# A nanobody interface with phosphoribosylaminoimidazole carboxylase

The target is a bacterial phosphoribosylaminoimidazole carboxylase, or possibly one domain of it.

Target sequence: MSEPGNLFTDLPTSLPEELVDVLAETESIRIERIVSTGQSSPADFWYDQDEHEFVVVLKGEAKLLFDDCEKPIHMKPGDFVNIQAHRKHRVESTSPNEPTVWLAVFYRDS

Starting nanobody, numbered sequentially along the chain: EVQLVESGGGVVQPGGSLRLSCVASRINVRYHRMAWYRQTPGNQRDWLATIIGENYTRYADSVKGRFTVSRDNAKNTVYLQMNSLRPEDTALYYCRDANTNYWGQGTLVTVSS

A model of the two together, with the target as the first chain:
């Protein structure tokens, strides 16, 4: 039995690393809220995930860089990207002035 | 680059216990999606347990109630406490960071009389 939730409830203002909450999961899908408070990926650090990731910014803003692109993608509230599995990416920046709230859906082929 | 080093494997009798450790470098396990897997020869790696964020853990049915995943953020270490071990738990056990898709080298657990 699920009650309604709100992704903007109890947002932290400063954490050393992003906050990850798992909202739902099945064998093939995991849904997370991710909260950034100004973090960016460490130098030379690239994400390389086995799962596809559909991610949308709901609050704040971010810059996301793919290793196969010269320029980062600017993401504002409502913007999304569907990241194919193993497409290397990094978070170049997130807003220093407010929390950035991401909704991420991780999923697998078949 | 990320490095995950498992330890704590060994030989134990059925019904015994072991605690595996996975020491991470270049990441903070507190905020990464960390998991344990195991593999027997000729088979795929089987997922066992996942720890994400502050309060999320999940277990495969085959180990639920016997295995517990936890972490010590000060030591940047993820643990797998294995109780009530059975011969079928004999395997090479791996730690995985799903954020970066890095795997450790594995630690061997043998359960035999």
């Amino acid at each position: 039995m699920s009650e309604p939730g709100n992704l903007f409830t109890d947002l932290p203002t400063s954490l050393p690393e992003e906050l990850v909450d798992v909202l739902a999961e099945t064998e093939s899908i995991r849904i997370e809220r991710i909260v950034s408070t100004g973090q960016s990926s460490p130098a030379d650090f690239w994400y390389d995930q086995d799962e596809h990731e559909f991610v949308v910014v709901l609050k704040g803003e971010a810059k996301l860089l793919f290793d196969d692109c010269e320029k980062p993608i600017h993401m504002k509230p409502g913007d999304f990207v569907n990241i194919q599995a193993h497409r290397k990416h990094r978070v170049e920046s997130t807003s220093p002035n407010e929390p950035t709230v991401w909704l991420a859906v991780f999923y697998r082929d078949s | 680059e990320v490095q995950l080093v498992e330890s704590g494997g060994g030989v134990v009798q059925p019904g015994g216990s072991l605690r595996l450790s996975c020491v991470a470098s270049r990441i903070n396990v507190r905020y990464h999606r960390m998991a344990w897997y195991r593999q027997t020869p000729g088979n795929q790696r089987d997922w066992l347990a996942t720890i994400i964020g502050e309060n999320y853990t999940r277990y495969a049915d085959s180990v639920k109630g016997r295995f517990t995943v936890s972490r010590d953020n000060a030591k940047n270490t993820v643990y797998l406490q294995m109780n009530s071990l059975r011969p079928e738990d004999t395997a090479l056990y791996y730690c995985r960071d799903a954020n970066t898709n890095y795997w450790g080298q594995g630690t061997l657990v043998t359960v035999s009389s």

All structures and binding effects here are computed estimates that await experimental confirmation.

## The CDR loops and their target partners

The first candidate is N28P+N99R+T100I. Binder N28, in CDR1, rests against target E17, while N99 and T100, in CDR3, lie against target Y47 and F45. Carrying these edits, the complex is predicted to be more stable than the starting one, and the candidate becomes the running best. Binder R99 keeps the Y47 contact and adds a backbone-to-backbone hydrogen bond with target D48. Binder P28 only grazes E17, and I100 grazes target W46 and D48. The backbone pairing may anchor CDR3, though no edit can be credited alone.

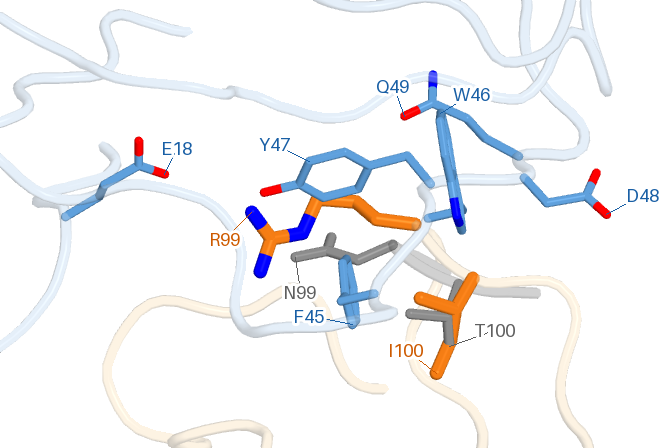
N99R+T100I beside target F45, Y47 and D48, with old side chains gray, new ones orange and target residues blue. In every panel, a dashed line is a polar contact in that particular model; the description keeps to bonds found in a majority of the models.

G53L+Y56H alters CDR2, where binder G53 skims target V20, and Y56 lies against target V22 and E25, hydrogen bonding to the latter. Once these edits are made, the predicted interaction is severely undermined. No reliable pose emerges. Leucine may crowd a spot suited to glycine, or histidine may cover less of V22 than tyrosine does.

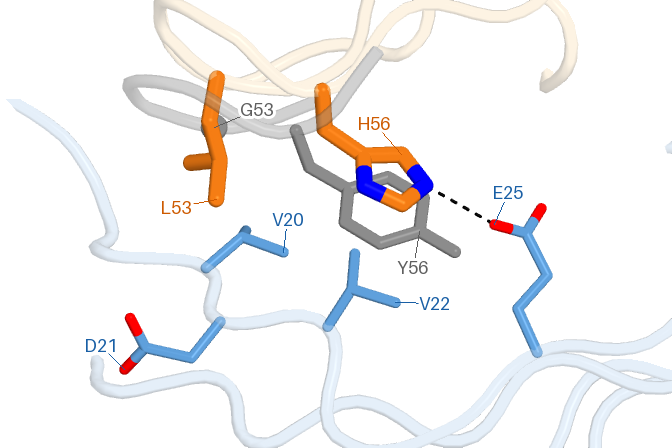
G53L+Y56H near target V20, V22 and E25.

In I52T+I100L+N101I, the outgoing binder I52 contacts target V22 and R30, I100 brushes target W46 and D48, and N101 meets D48 and bonds to its backbone. This variant brings a large loss of predicted affinity. Its placement is too uncertain to assign blame, although isoleucine is plausibly a poor neighbor for acidic D48.

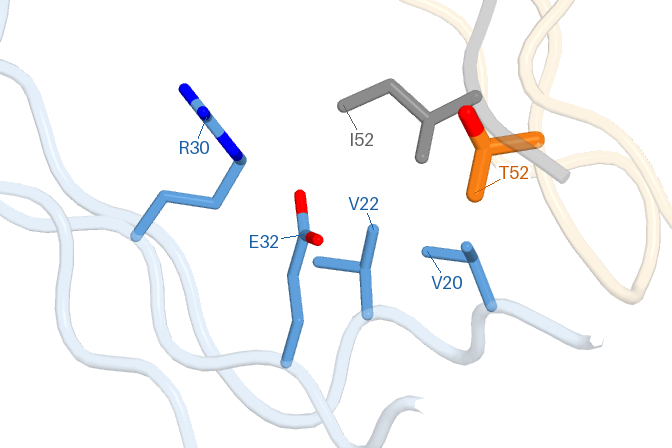
I52T among target V20, V22, R30 and E32.

## CDR1 and the surface around target E17

P28S+Y31N replaces a binder proline that grazes target E17 and a tyrosine lying against target E17 and E18. In the model, this mutant looks like an improvement, and it becomes the running best. Binder S28 sits more closely against E17, while N31 keeps both contacts and hydrogen bonds to the E18 backbone. These closer polar contacts may suit the acidic loop.

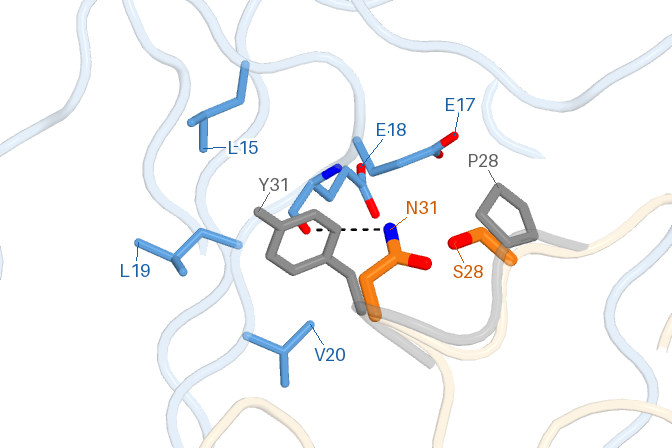
P28S+Y31N beside target E17, E18 and L19.

S28R+N101K puts positive charges where binder S28 touches target E17 and N101 pairs with the backbone of target D48. Predicted binding goes down sharply. No dependable pose is found, so placing long basic side chains near these acids appears insufficient by itself.

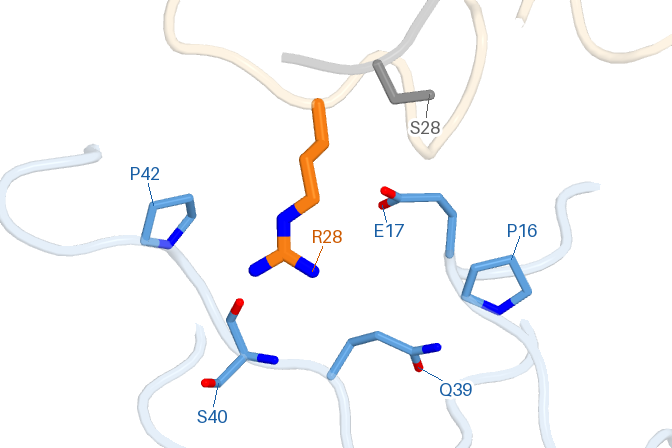
S28R near target P16 and E17.

R33G+I100L removes a CDR1 arginine that touches target V20 and forms a salt bridge with target E32, despite the nearby positive charge of target R30. It also changes binder I100, which now rests on target F45. The predicted binding outlook is strongly negative. Binder G33 makes no lasting contact, L100 only skims target W46 and D48, and R99 loses its links to target Q49 and E53. Losing either the E32 bridge or the F45 contact could be costly.

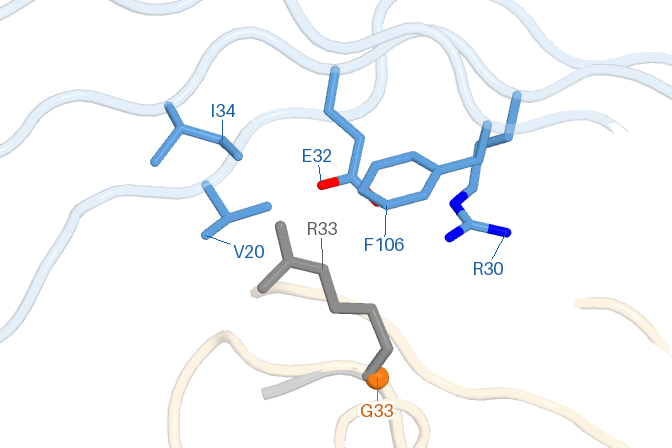
R33G facing target V20, R30 and E32.

R30S+N31Y exchanges binder R30, which just reaches target P16, and N31, which contacts target E17 and E18 and bonds to the E18 backbone. With these edits, the modelled complex appears more stable than the running best and replaces it. Binder S30 hydrogen bonds to E17, whereas Y31 has no consistent partner. Binder R99 gains target F45 but loses Q49, E53 and F106. A short hydroxyl side chain at position 30 may be well placed for the glutamate, though its effect is not isolated.

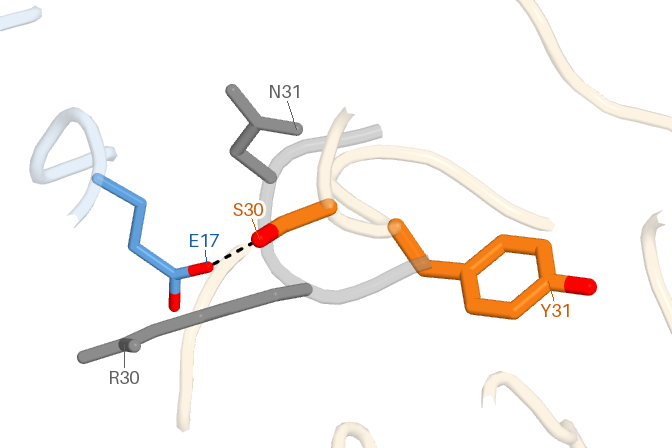
R30S+N31Y beside target E17.

S28P+A98S changes binder S28, currently without a stable partner, and A98, a CDR3 residue at the edge of target Q49 and D50. After these substitutions, the computed interaction is weakened. Binder P28 meets target E17, Y31 reaches target L19, and S98 only brushes Q49. These contacts do not explain the decline.

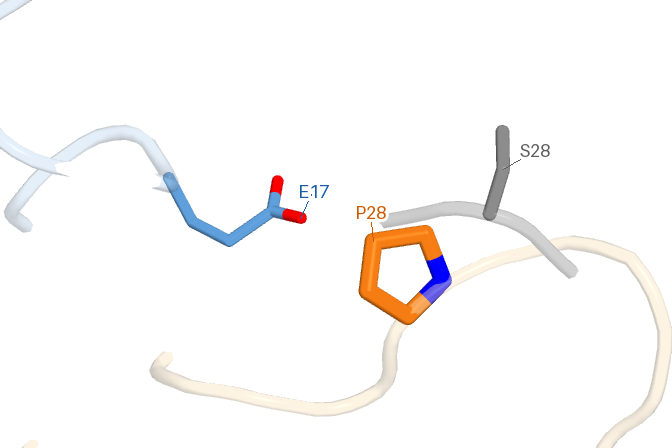
S28P next to target E17.

S30R+R33K replaces binder S30, hydrogen bonded to target E17, and R33, salt bridged to target E32. The variant shows a steep loss of predicted affinity. Binder R30 bridges to E17, and Y31 gains target L19 and V20. Binder K33 pairs with target E51 instead of E32 and lies near the like charges of target R30 and R108. Lysine may lack the reach and bonding geometry that arginine offers here.

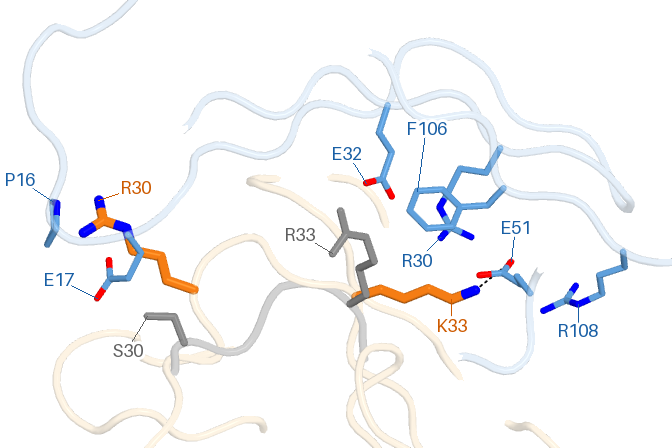
S30R+R33K with target E17, R30, E32, E51 and R108.

S28N+S30R restores two starting residues, replacing the unengaged binder S28 and the S30 that bonds to target E17. By prediction, this mutant is a step backward. The N28 backbone and binder H32 both bond to E17, and Y31 meets target P16 and E17. However, binder R30 has no steady partner and R99 leaves target F45. The added contacts may not make up for the serine's hydrogen bond.

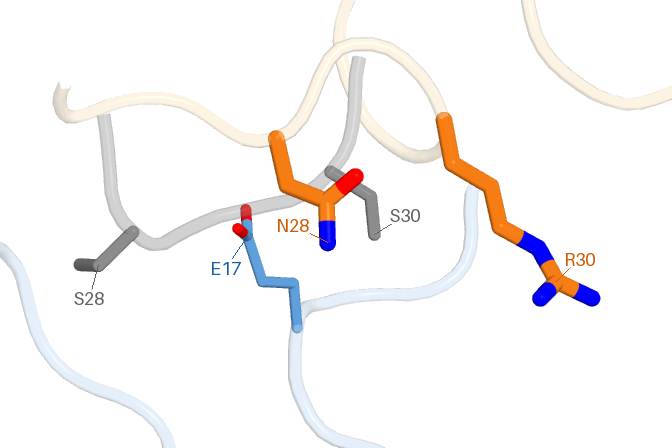
S28N+S30R around target E17.

## CDR3 and the target loop from F45 to D50

S30V+R33T+R99Q alters three binder contacts: S30 with target E17, R33 with target E32, and R99 with target F45, Y47 and the D48 backbone. Binding is expected to fall a long way. Binder V30 touches E17 without a hydrogen bond, T33 has no regular contact, and Q99 retains Y47 and D48 but not F45. Binder N101 trades its backbone pairing for another hydrogen bond to D48. The lost E32 bridge is one plausible cause among several.

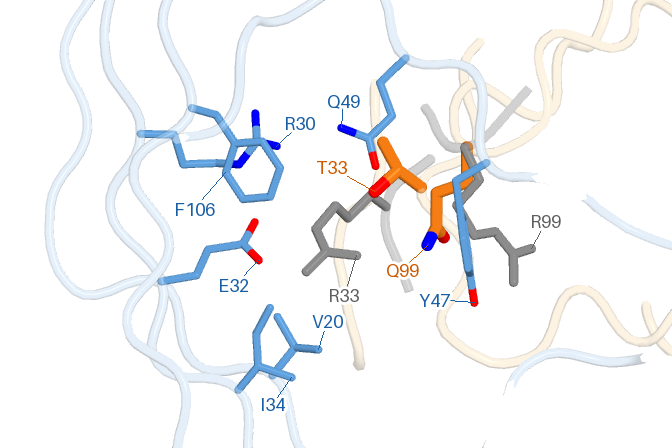
R33T+R99Q with target R30, E32, Y47 and Q49.

R99N+I100T returns CDR3 to its starting sequence. Binder R99 spans target F45 and Y47 and bonds to the D48 backbone, while I100 lies on F45. The computed outlook is markedly unfavorable. Binder N99 keeps Y47 and the backbone bond and adds a hydrogen bond to target Q49. Binder T100 still touches F45, and Y31 gains target E17, E18 and V20. Since the backbone bond survives, the pair's value probably lies in the larger nonpolar surface that arginine and isoleucine offer the aromatic rings.

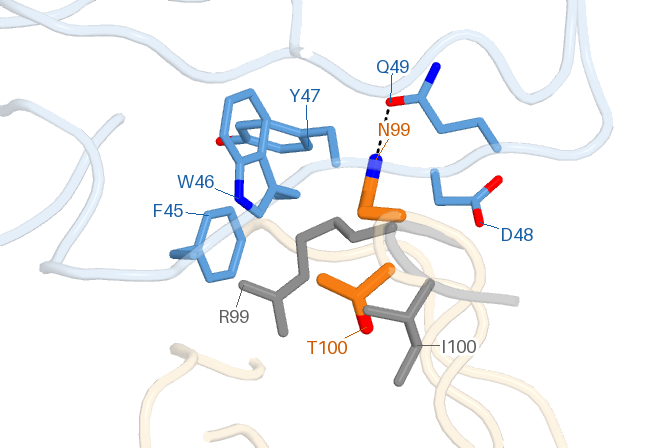
R99N+I100T along target F45, Y47, D48 and Q49.

## CDR2 and the strand carrying target V22 and E25

I52T+N55S changes binder I52, which contacts target V22 and R30, and N55, which has no settled contact. The complex carrying them is predicted to be more stable, and this candidate becomes the running best. Binder T52 keeps V22 but leaves target R30, and S55 remains unengaged. Binder S28 gains a hydrogen bond to target E17 and Y31 reaches target V20, while Y56 loses its hydrogen bond to target E25. The smaller threonine may let the loops settle differently. Its earlier poor showing could therefore reflect the accompanying CDR3 edits or the different background.

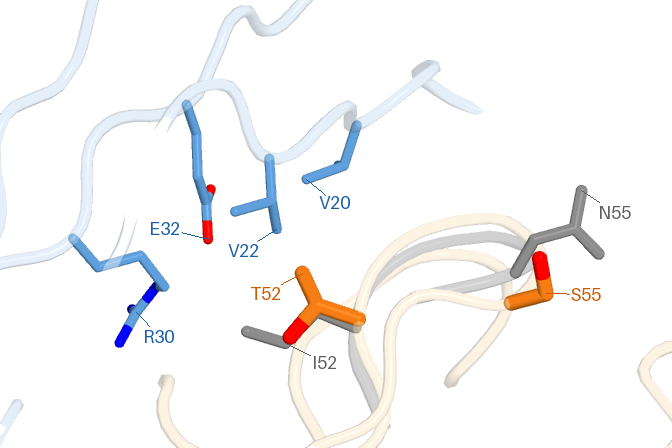
I52T+N55S near target V20, V22 and R30.

Y56R+R58G+I100L replaces binder Y56, lying across target V22 and E25, R58, salt bridged to E25, and I100, resting on target F45. With these edits in place, the modelled interaction is greatly undermined. No trustworthy pose remains, perhaps because the CDR2 and CDR3 footholds are disturbed together.

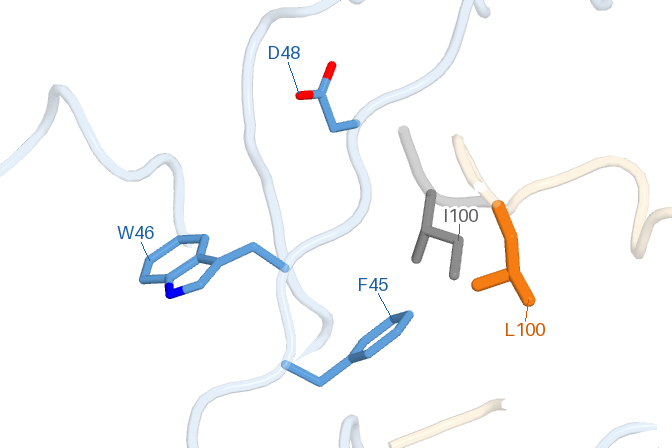
I100L beside target F45, W46 and D48.

S28I+Y56R exchanges binder S28, hydrogen bonded to target E17, and Y56, set against target V22 and E25. This variant gives a large drop in predicted affinity. Its pose is unresolved. Isoleucine cannot reproduce the serine's side-chain hydrogen bonding, and arginine may be a poor substitute for a flat ring over V22.

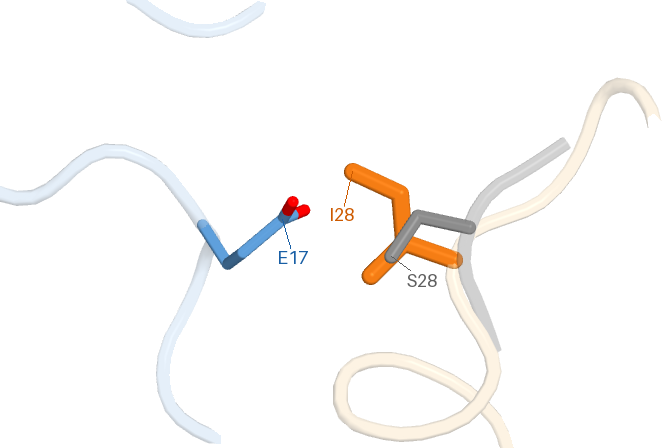
S28I beside target E17.

T52S+R99N shortens binder T52, which touches target V22, and R99, which meets target Y47 and the D48 backbone. Computationally, this mutant looks like a major step backward. The model cannot place it reliably. Serine lacks the methyl group that may engage V22, and asparagine offers less surface to Y47, so either could contribute.

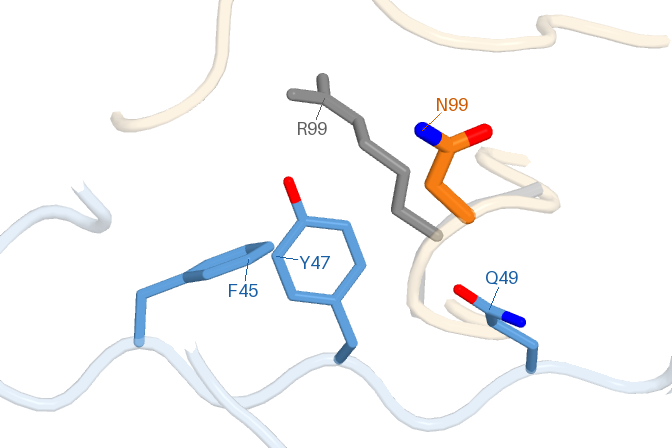
R99N near target F45, Y47 and Q49.

## The interface as a whole

The overall best is the I52T+N55S candidate, which differs from the start by N28S+R30S+I52T+N55S+N99R+T100I. It is predicted to bind far better than the starting nanobody, with a confidently modelled interface.

Its sequence: EVQLVESGGGVVQPGGSLRLSCVASRISVSYHRMAWYRQTPGNQRDWLATITGESYTRYADSVKGRFTVSRDNAKNTVYLQMNSLRPEDTALYYCRDARINYWGQGTLVTVSS

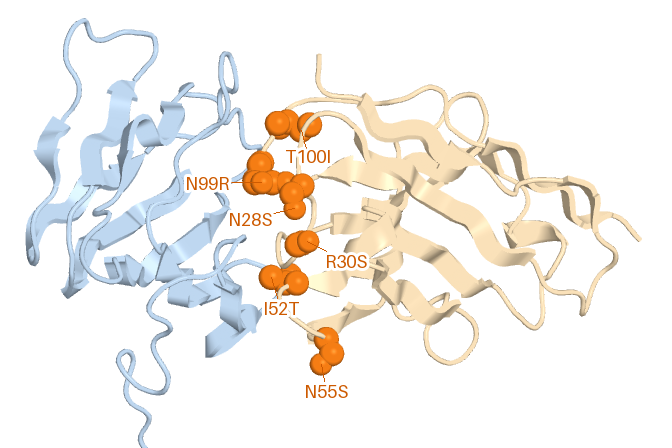
The final complex, with the target pale blue, the binder pale orange and the side chains that differ from the start as orange spheres.

Because edits always come in groups, preferences at single positions remain inferences. In CDR1, the predictions favor serines at binder positions 28 and 30 beside target E17, with Y31 against target L19 and V20. They also favor keeping binder R33 within reach of an acid: target E32 in earlier poses, E25 in the final one.

In CDR2, they favor a compact branched residue at 52, here threonine, against target V22. Binder Y56 covers V22 and E25, and R58 supplies a salt bridge to E25.

In CDR3, they favor binder R99 and I100 against target Y47 and F45, with the backbones of R99 and N101 paired to target D48. Binder R96, which is never varied, bridges to target D50.

The predictions disfavor every candidate that replaces binder R33, Y56, R99 or N101, or that puts leucine at 100 or a bulky residue at 28. They also argue against adding arginine or lysine merely because an acid is nearby, since side-chain length and fit appear to matter alongside charge.